# A helical minibinder against a phasin domain protein

A tyrosine lies among methionines on the helical surface of the target, a phasin domain-containing protein from Candidatus Paracaedibacteraceae. Both helices of a 63-residue minibinder meet at its ring. All structures and outcomes here are computed, so binding is predicted and never measured.

Target: MSQNPFQNMQDMVKDMSSKVMGNMDKESMMMSHRKNMEALTEANRMAVEVMKSIAQLQSQYVKQTFDDMASIMKDAMAHPPVSKEAVAKHTDHVKSHVEKVVGHSSNVAGAIAKSQKEIFDLMHKRYSEGMGEMIDLRDKMRTKH

Starting binder: SKEEEEYLDFLIERWKEALKLLKKLYKARKKAAKASGGNGILSIIDIFAFQKAISSIFSLLFN

A model of the two together, with the target as the first chain:
């Protein structure tokens, strides 16, 4: 059976810790690696959650579009565009549909912007902390005597 | 040891590169999102591509 990618990365970090770092640094390297994997896992969860939200928005939009188109066609068949009133009513239906299209696009754009910012903030924070952890380990080695 | 210090210096440089790429990726995707508006199917593809790119940047920390 093949190992999953996370297990392979854990094995590699453990091996490097035993070869390169002494007793005091093994635990720090393993903790840093675990934090990295936890952050990536959370970012993946956030991405899946927003994909689900957008799929739900898309499903609702498709249903509403179908219902609107059916209503517009039904009205057009019942009220031929031979009067100003019939043309105005048809125009209002089309305008209402266009407004729903704009609203849907705005909801999707908002969901993406929020999700990308949240995922970026999570990963940026983790990468900054990870870099600091490596710098701290290097500084300990430079001052230890 | 000298070897341990050189390895840590290498790791620190890899983390700097990863952070630079993460910032560049976010700026590019933020700009693209503002320019294109929201399409539901394209948005799902966009999030998948964003997450895959984050995973690829993460791999810099291991080779």
């Amino acid at each position: 059976m093949s190992q999953n990618p996370f297990q392979n990365m854990q094995d590699m970090v453990k091996d490097m810790s035993s070869k390169v770092m002494g007793n005091m640094d093994k635990e720090s390297m393993m903790m840093s690696h675990r934090k990295n994997m936890e952050a990536l896992t959370e970012a993946n969860r956030m991405a899946v959650e927003v994909m689900k939200s957008i799929a739900q928005l898309q499903s609702q939009y498709v249903k509403q579009t179908f219902d609107d188109m059916a209503s517009i066609m039904k009205d057009a068949m019942a009220h031929p565009p031979v009067s100003k009133e019939a043309v105005a009513k048809h125009t209002d239906h089309v305008k209402s549909h266009v407004e729903k299209v704009v609203g849907h696009s705005s909801n999707v754009a908002g969901a993406i912007a929020k999700s990308q910012k949240e995922i970026f903030d999570l990963m940026h924070k983790r990468y900054s902390e990870g870099m600091g952890e490596m710098i701290d380990l290097r500084d300990k080695m430079r001052t230890k005597h | 040891s000298k070897e341990e210090e050189e390895y840590l210096d290498f790791l620190i440089e890899r983390w700097k590169e990863a952070l630079k790429l993460l910032k560049k990726l976010y700026k590019a995707r933020k700009k693209a999102a503002k320019a294109s508006g929201g399409n539901g199917i394209l948005s799902i593809i966009d999030i998948f591509a964003f997450q895959k790119a984050i995973s690829s940047i993460f791999s810099l920390l291991f080779n």

That tyrosine is the target's Tyr127. Every replacement is in the binder, and each mutant is compared with the baseline, the best design so far.

1. Leu22→Glu with Asp46→Ser weakens predicted binding. Leu22, on the first helix, packs against the target's Phe120, Met123, His124 and Tyr127. Glutamate hydrogen-bonds to His124 but loses Met123, while Ser46 only grazes the target. A charge in this largely nonpolar patch may be costly, though the two replacements are not tested separately.

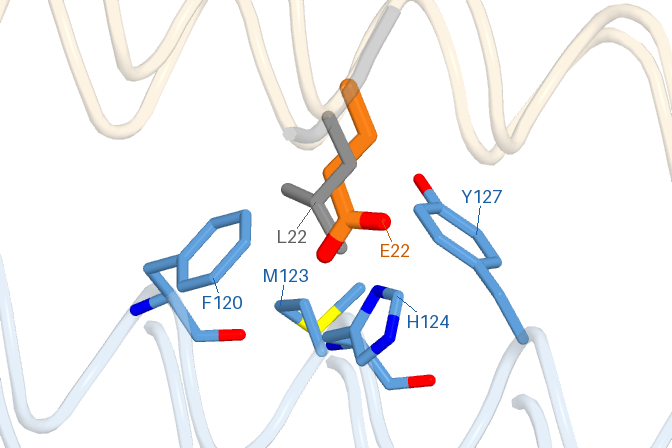
Leu22→Glu beside target Phe120, Met123, His124 and Tyr127, with the old side chain gray, the new one orange and target residues blue. Here and below, any dashes link polar atoms that lie close in one sampled model; a bond that most other predictions lack is treated as absent in the text.

2. With Ala18→Ile, predicted affinity decreases sharply. Ala18 rests directly on the target's Tyr127, where a branched side chain may not fit. The mutant cannot be placed reliably on the target, so this explanation is tentative.

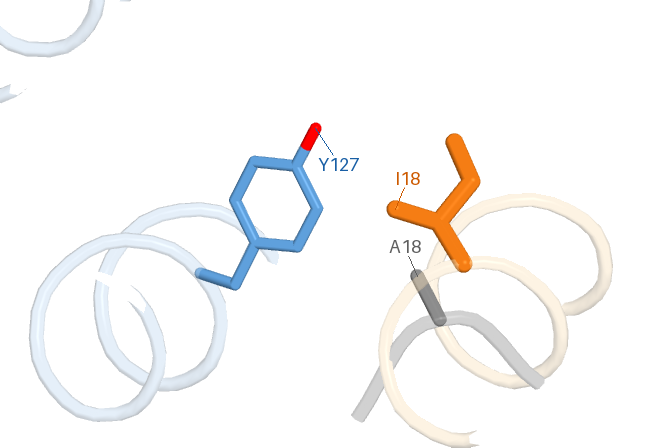
Ala18→Ile next to target Tyr127.

3. Phe48→Leu leaves predicted binding about the same. Either side chain packs from the second helix against the target's Met51, suggesting that this contact needs no aromatic ring. The baseline stands.

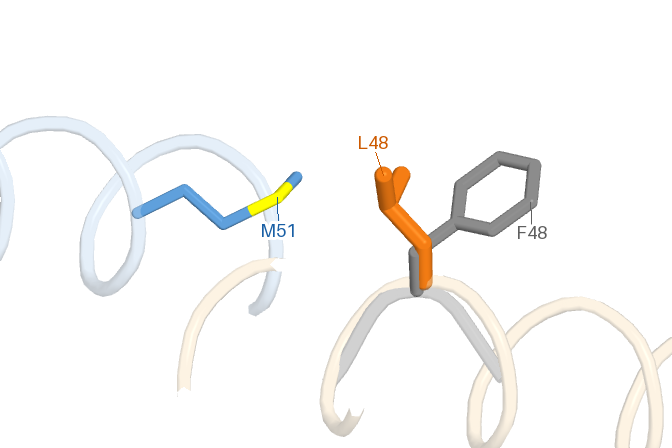
Phe48→Leu with target Met51.

4. Glu5→Leu has little effect on predicted affinity. Near the binder's amino terminus, a salt bridge to the target's Arg142 gives way to packing on Met141. The bridge appears dispensable, or the new contact offsets its loss.

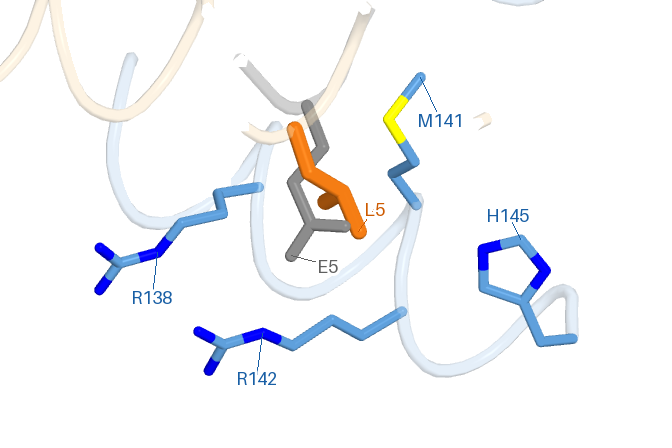
Glu5→Leu near target Arg138, Met141 and Arg142.

5. For Lys30→Leu, predicted binding is essentially unchanged. Both side chains merely brush the target's Gln116, so the added hydrophobicity probably finds little surface to cover.

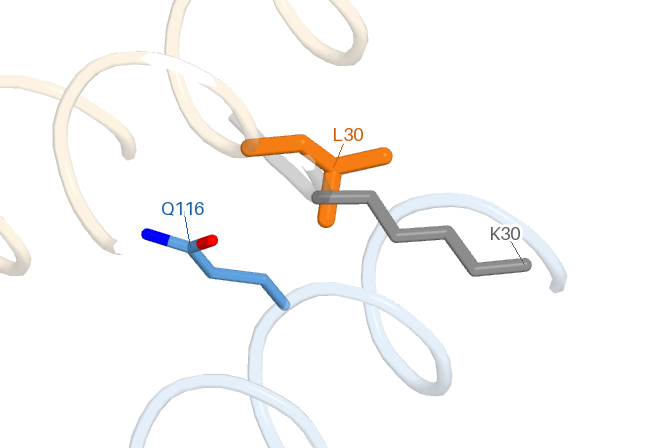
Lys30→Leu beside target Gln116.

6. Lys16→Glu with Ile44→Leu yields similar predicted affinity. Binder position 16 packs on the target's Met131 with either charge, perhaps through the nonpolar stem of the side chain. Leu44 keeps the target's Ile54 and exchanges Ala55 for Met51, one hydrophobic neighbor for another.

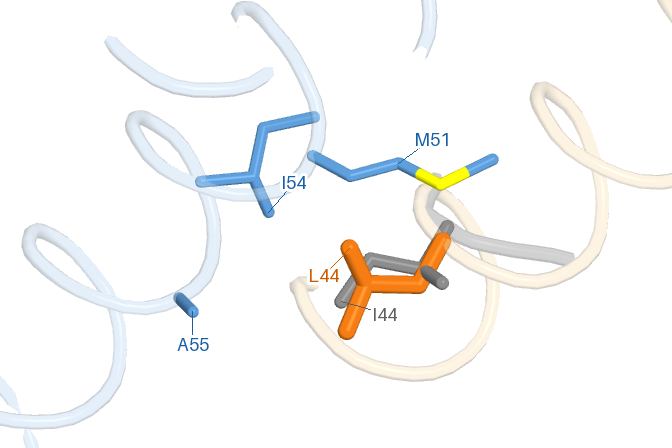
Ile44→Leu among target Met51, Ile54 and Ala55.

7. When Trp15→Gln is combined with Ile47→Val, predicted binding holds steady. Trp15 lies against the target's Asn36, Tyr127, Gly130, Met131 and Met134. Glutamine retains only the Met131 packing but hydrogen-bonds to the backbone of Tyr127, which may compensate. Val47 keeps the target's Val50 and Met51 and trades Ala47 for Ile112.

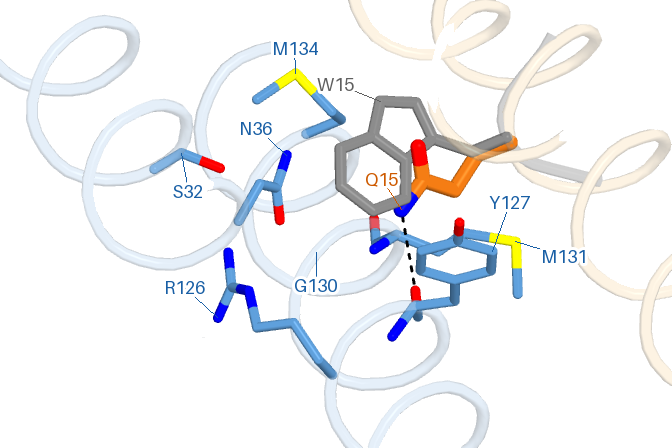
Trp15→Gln near target Asn36, Tyr127, Gly130, Met131 and Met134.

8. Ile47→Val alone also leaves predicted affinity level. Valine, shorter by one carbon, still reaches the target's Ala47, Val50 and Met51. This suggests that Gln15 in the preceding mutant is itself tolerated. Neither replacement is kept.

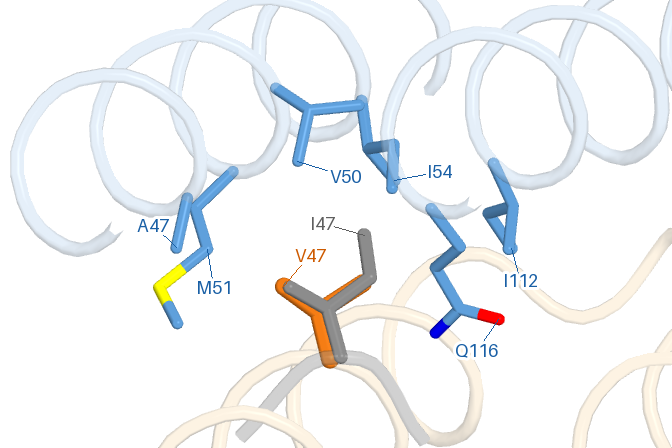
Ile47→Val against target Ala47, Val50 and Met51.

9. Predicted binding is weaker with Leu19→Phe. Leucine packs on both His124 and Tyr127 of the target, whereas phenylalanine keeps only Tyr127. The flat, rigid ring seems to fit this spot less well than a branched aliphatic chain.

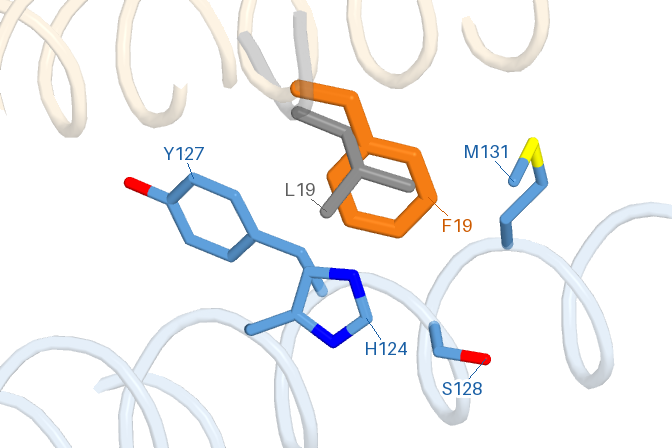
Leu19→Phe beside target His124 and Tyr127.

10. With Leu22→Tyr and Lys23→Arg together, predicted affinity decreases. Tyr22 keeps leucine's partners and hydrogen-bonds to the backbone of the target's Ile119. Arg23 hydrogen-bonds to the target's His124 but gives up lysine's packing there and on Phe120. The binder's Ala18 also loses the target's Tyr127, as in mutant 1. The new bonds may not repay the disturbed packing, but neither replacement can be singled out.

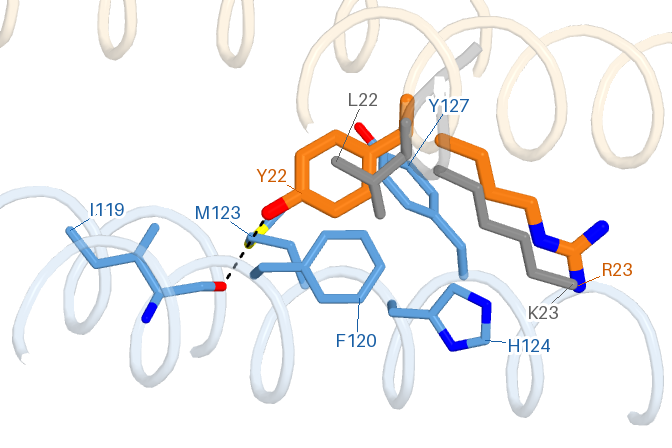
Leu22→Tyr and Lys23→Arg with target Ile119, Phe120, Met123, His124 and Tyr127.

11. Phe62→Leu makes no appreciable difference to predicted binding. Near the binder's carboxyl terminus, phenylalanine packs on the target's His33, which leucine scarcely reaches. This peripheral contact apparently contributes little.

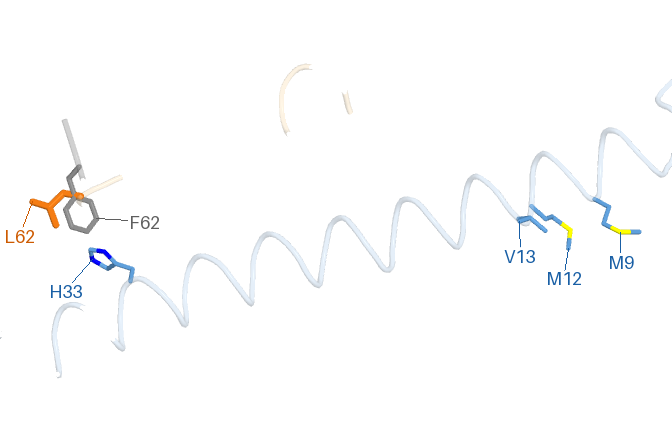
Phe62→Leu near target His33.

12. With Trp15→Tyr, predicted affinity increases greatly, and the mutant becomes the baseline. Tyrosine preserves tryptophan's packing on the target's Tyr127, Gly130, Met131 and Met134, and hydrogen-bonds to Asn36, against which tryptophan only packs. Gln15 also makes a hydrogen bond, though to a different partner and at the expense of most of the packing. The advantage of tyrosine is plausibly that it supplies ring and bond together.

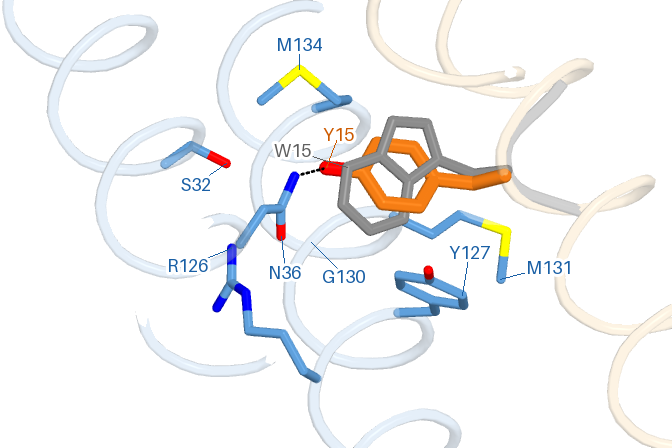
Trp15→Tyr among target Asn36, Tyr127, Gly130, Met131 and Met134.

13. Ser43→Val makes predicted binding much weaker. Serine, early in the second helix, packs on the target's Ile112, and valine keeps that contact while adding Val108. These contacts do not explain the loss.

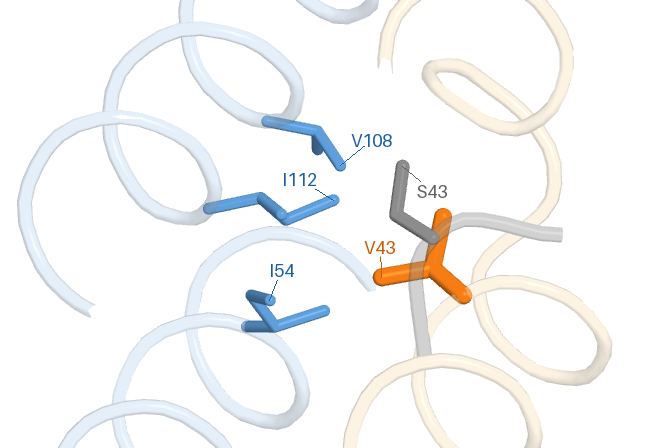
Ser43→Val near target Ile54, Val108 and Ile112.

14. Predicted binding is stronger with Glu3→Thr and Gly40→Pro, and both pass into the baseline. Binder position 3 has no steady contact before or after. Gly40, at the start of the second helix, only skims the target's Ile54, Gln58 and Val108, whereas proline packs on Gln58. The binder's Ile47 also gains the target's Gln116, and its Ile54 regains the target's Met123. Proline restricts the backbone and may steady the helix's first turn, but its share of the gain is not isolated.

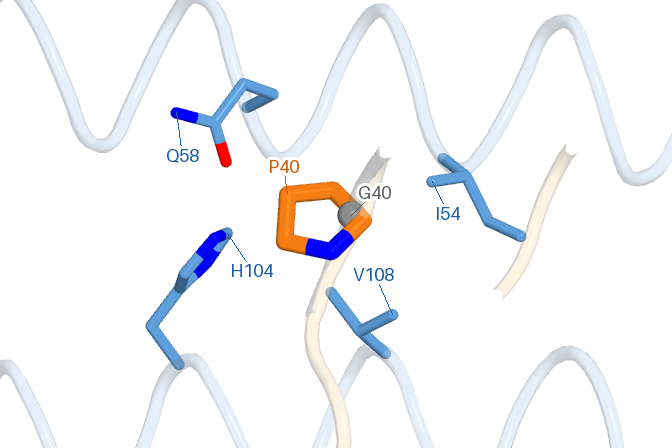
Gly40→Pro beside target Ile54, Gln58 and Val108.

15. Ile47→Phe leaves predicted affinity much as it is. The ring keeps isoleucine's partners and extends to the target's Ser115 and Ile119. Meanwhile the binder's Pro40 shifts from target Gln58 to Val108, and its Gln51 loses packing on target Ala43 and Asn44. Gains and losses may cancel, and isoleucine stays.

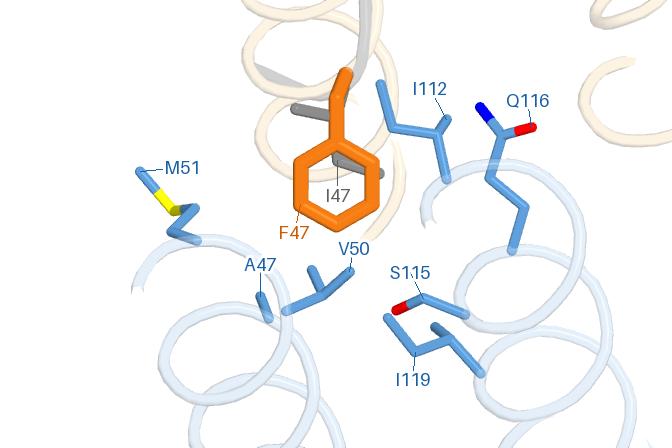
Ile47→Phe, with the old binder laid onto the new pose, among target Ala47, Val50, Met51, Ile112, Ser115, Gln116 and Ile119.

16. Leu11→Met brings no clear change in predicted binding. Leucine packs from the first helix on the target's Met29 and Met134. Methionine keeps Met134, while the binder's Tyr7 picks up Met29, perhaps making good the loss.

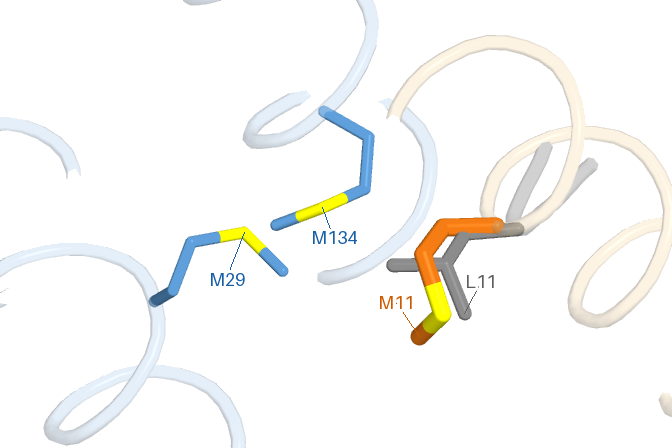
Leu11→Met with target Met29 and Met134.

17. Ser43→Val, now in the baseline carrying Thr3 and Pro40, leaves predicted affinity about the same. Valine packs on the target's Ile54 and Val108 as well as serine's partner, Ile112. The large penalty of mutant 13 does not recur, so the effect may depend on the surrounding sequence, possibly the nearby proline. Serine is retained.

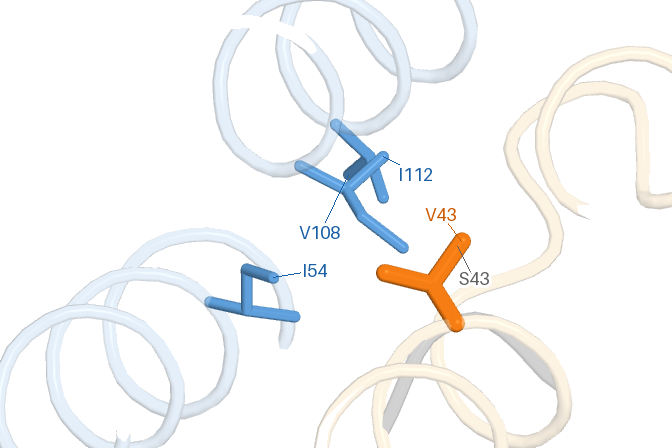
Ser43→Val with target Ile54, Val108 and Ile112.

The best design is mutant 14, carrying Glu3→Thr, Trp15→Tyr and Gly40→Pro. Its interface is modelled with confidence, and its predicted binding is much stronger than that of the starting binder.

Final binder: SKTEEEYLDFLIERYKEALKLLKKLYKARKKAAKASGGNPILSIIDIFAFQKAISSIFSLLFN

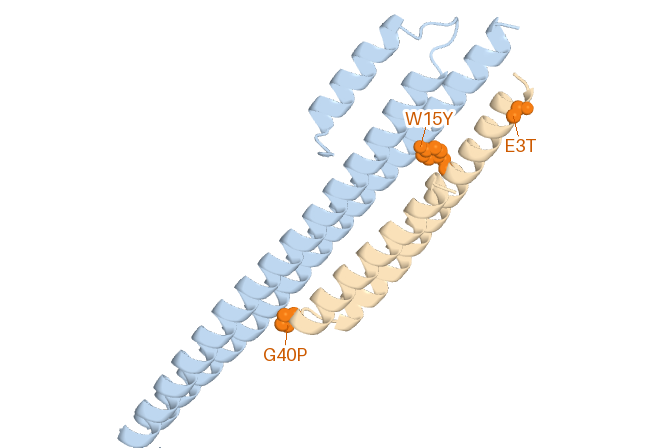
The final complex, with the target pale blue, the binder pale orange and side chains that differ from the start as orange spheres.

For this target, the predictions favor close nonpolar packing around its Tyr127, joined to a well-placed hydrogen bond. Binder position 15 does best with tyrosine, which covers the target's Gly130, Met131 and Met134 and bonds to Asn36. Nearby, the binder is best served by a small alanine at 18 and leucines at 19 and 22. Its Phe58 and Leu61 also pack on the target's Tyr127, but are untested.

Along the second helix, the predictions favor proline at 40, tested only with Thr3, and accept several hydrophobic side chains at 44, 47 and 48, facing the target's Met51 and its neighbors. Binder positions 5, 30 and 62 appear permissive. The replacements to avoid are isoleucine at 18, phenylalanine at 19 and probably glutamate or tyrosine at 22, while valine at 43 is at best neutral. Added contacts alone are no assurance of stronger predicted binding.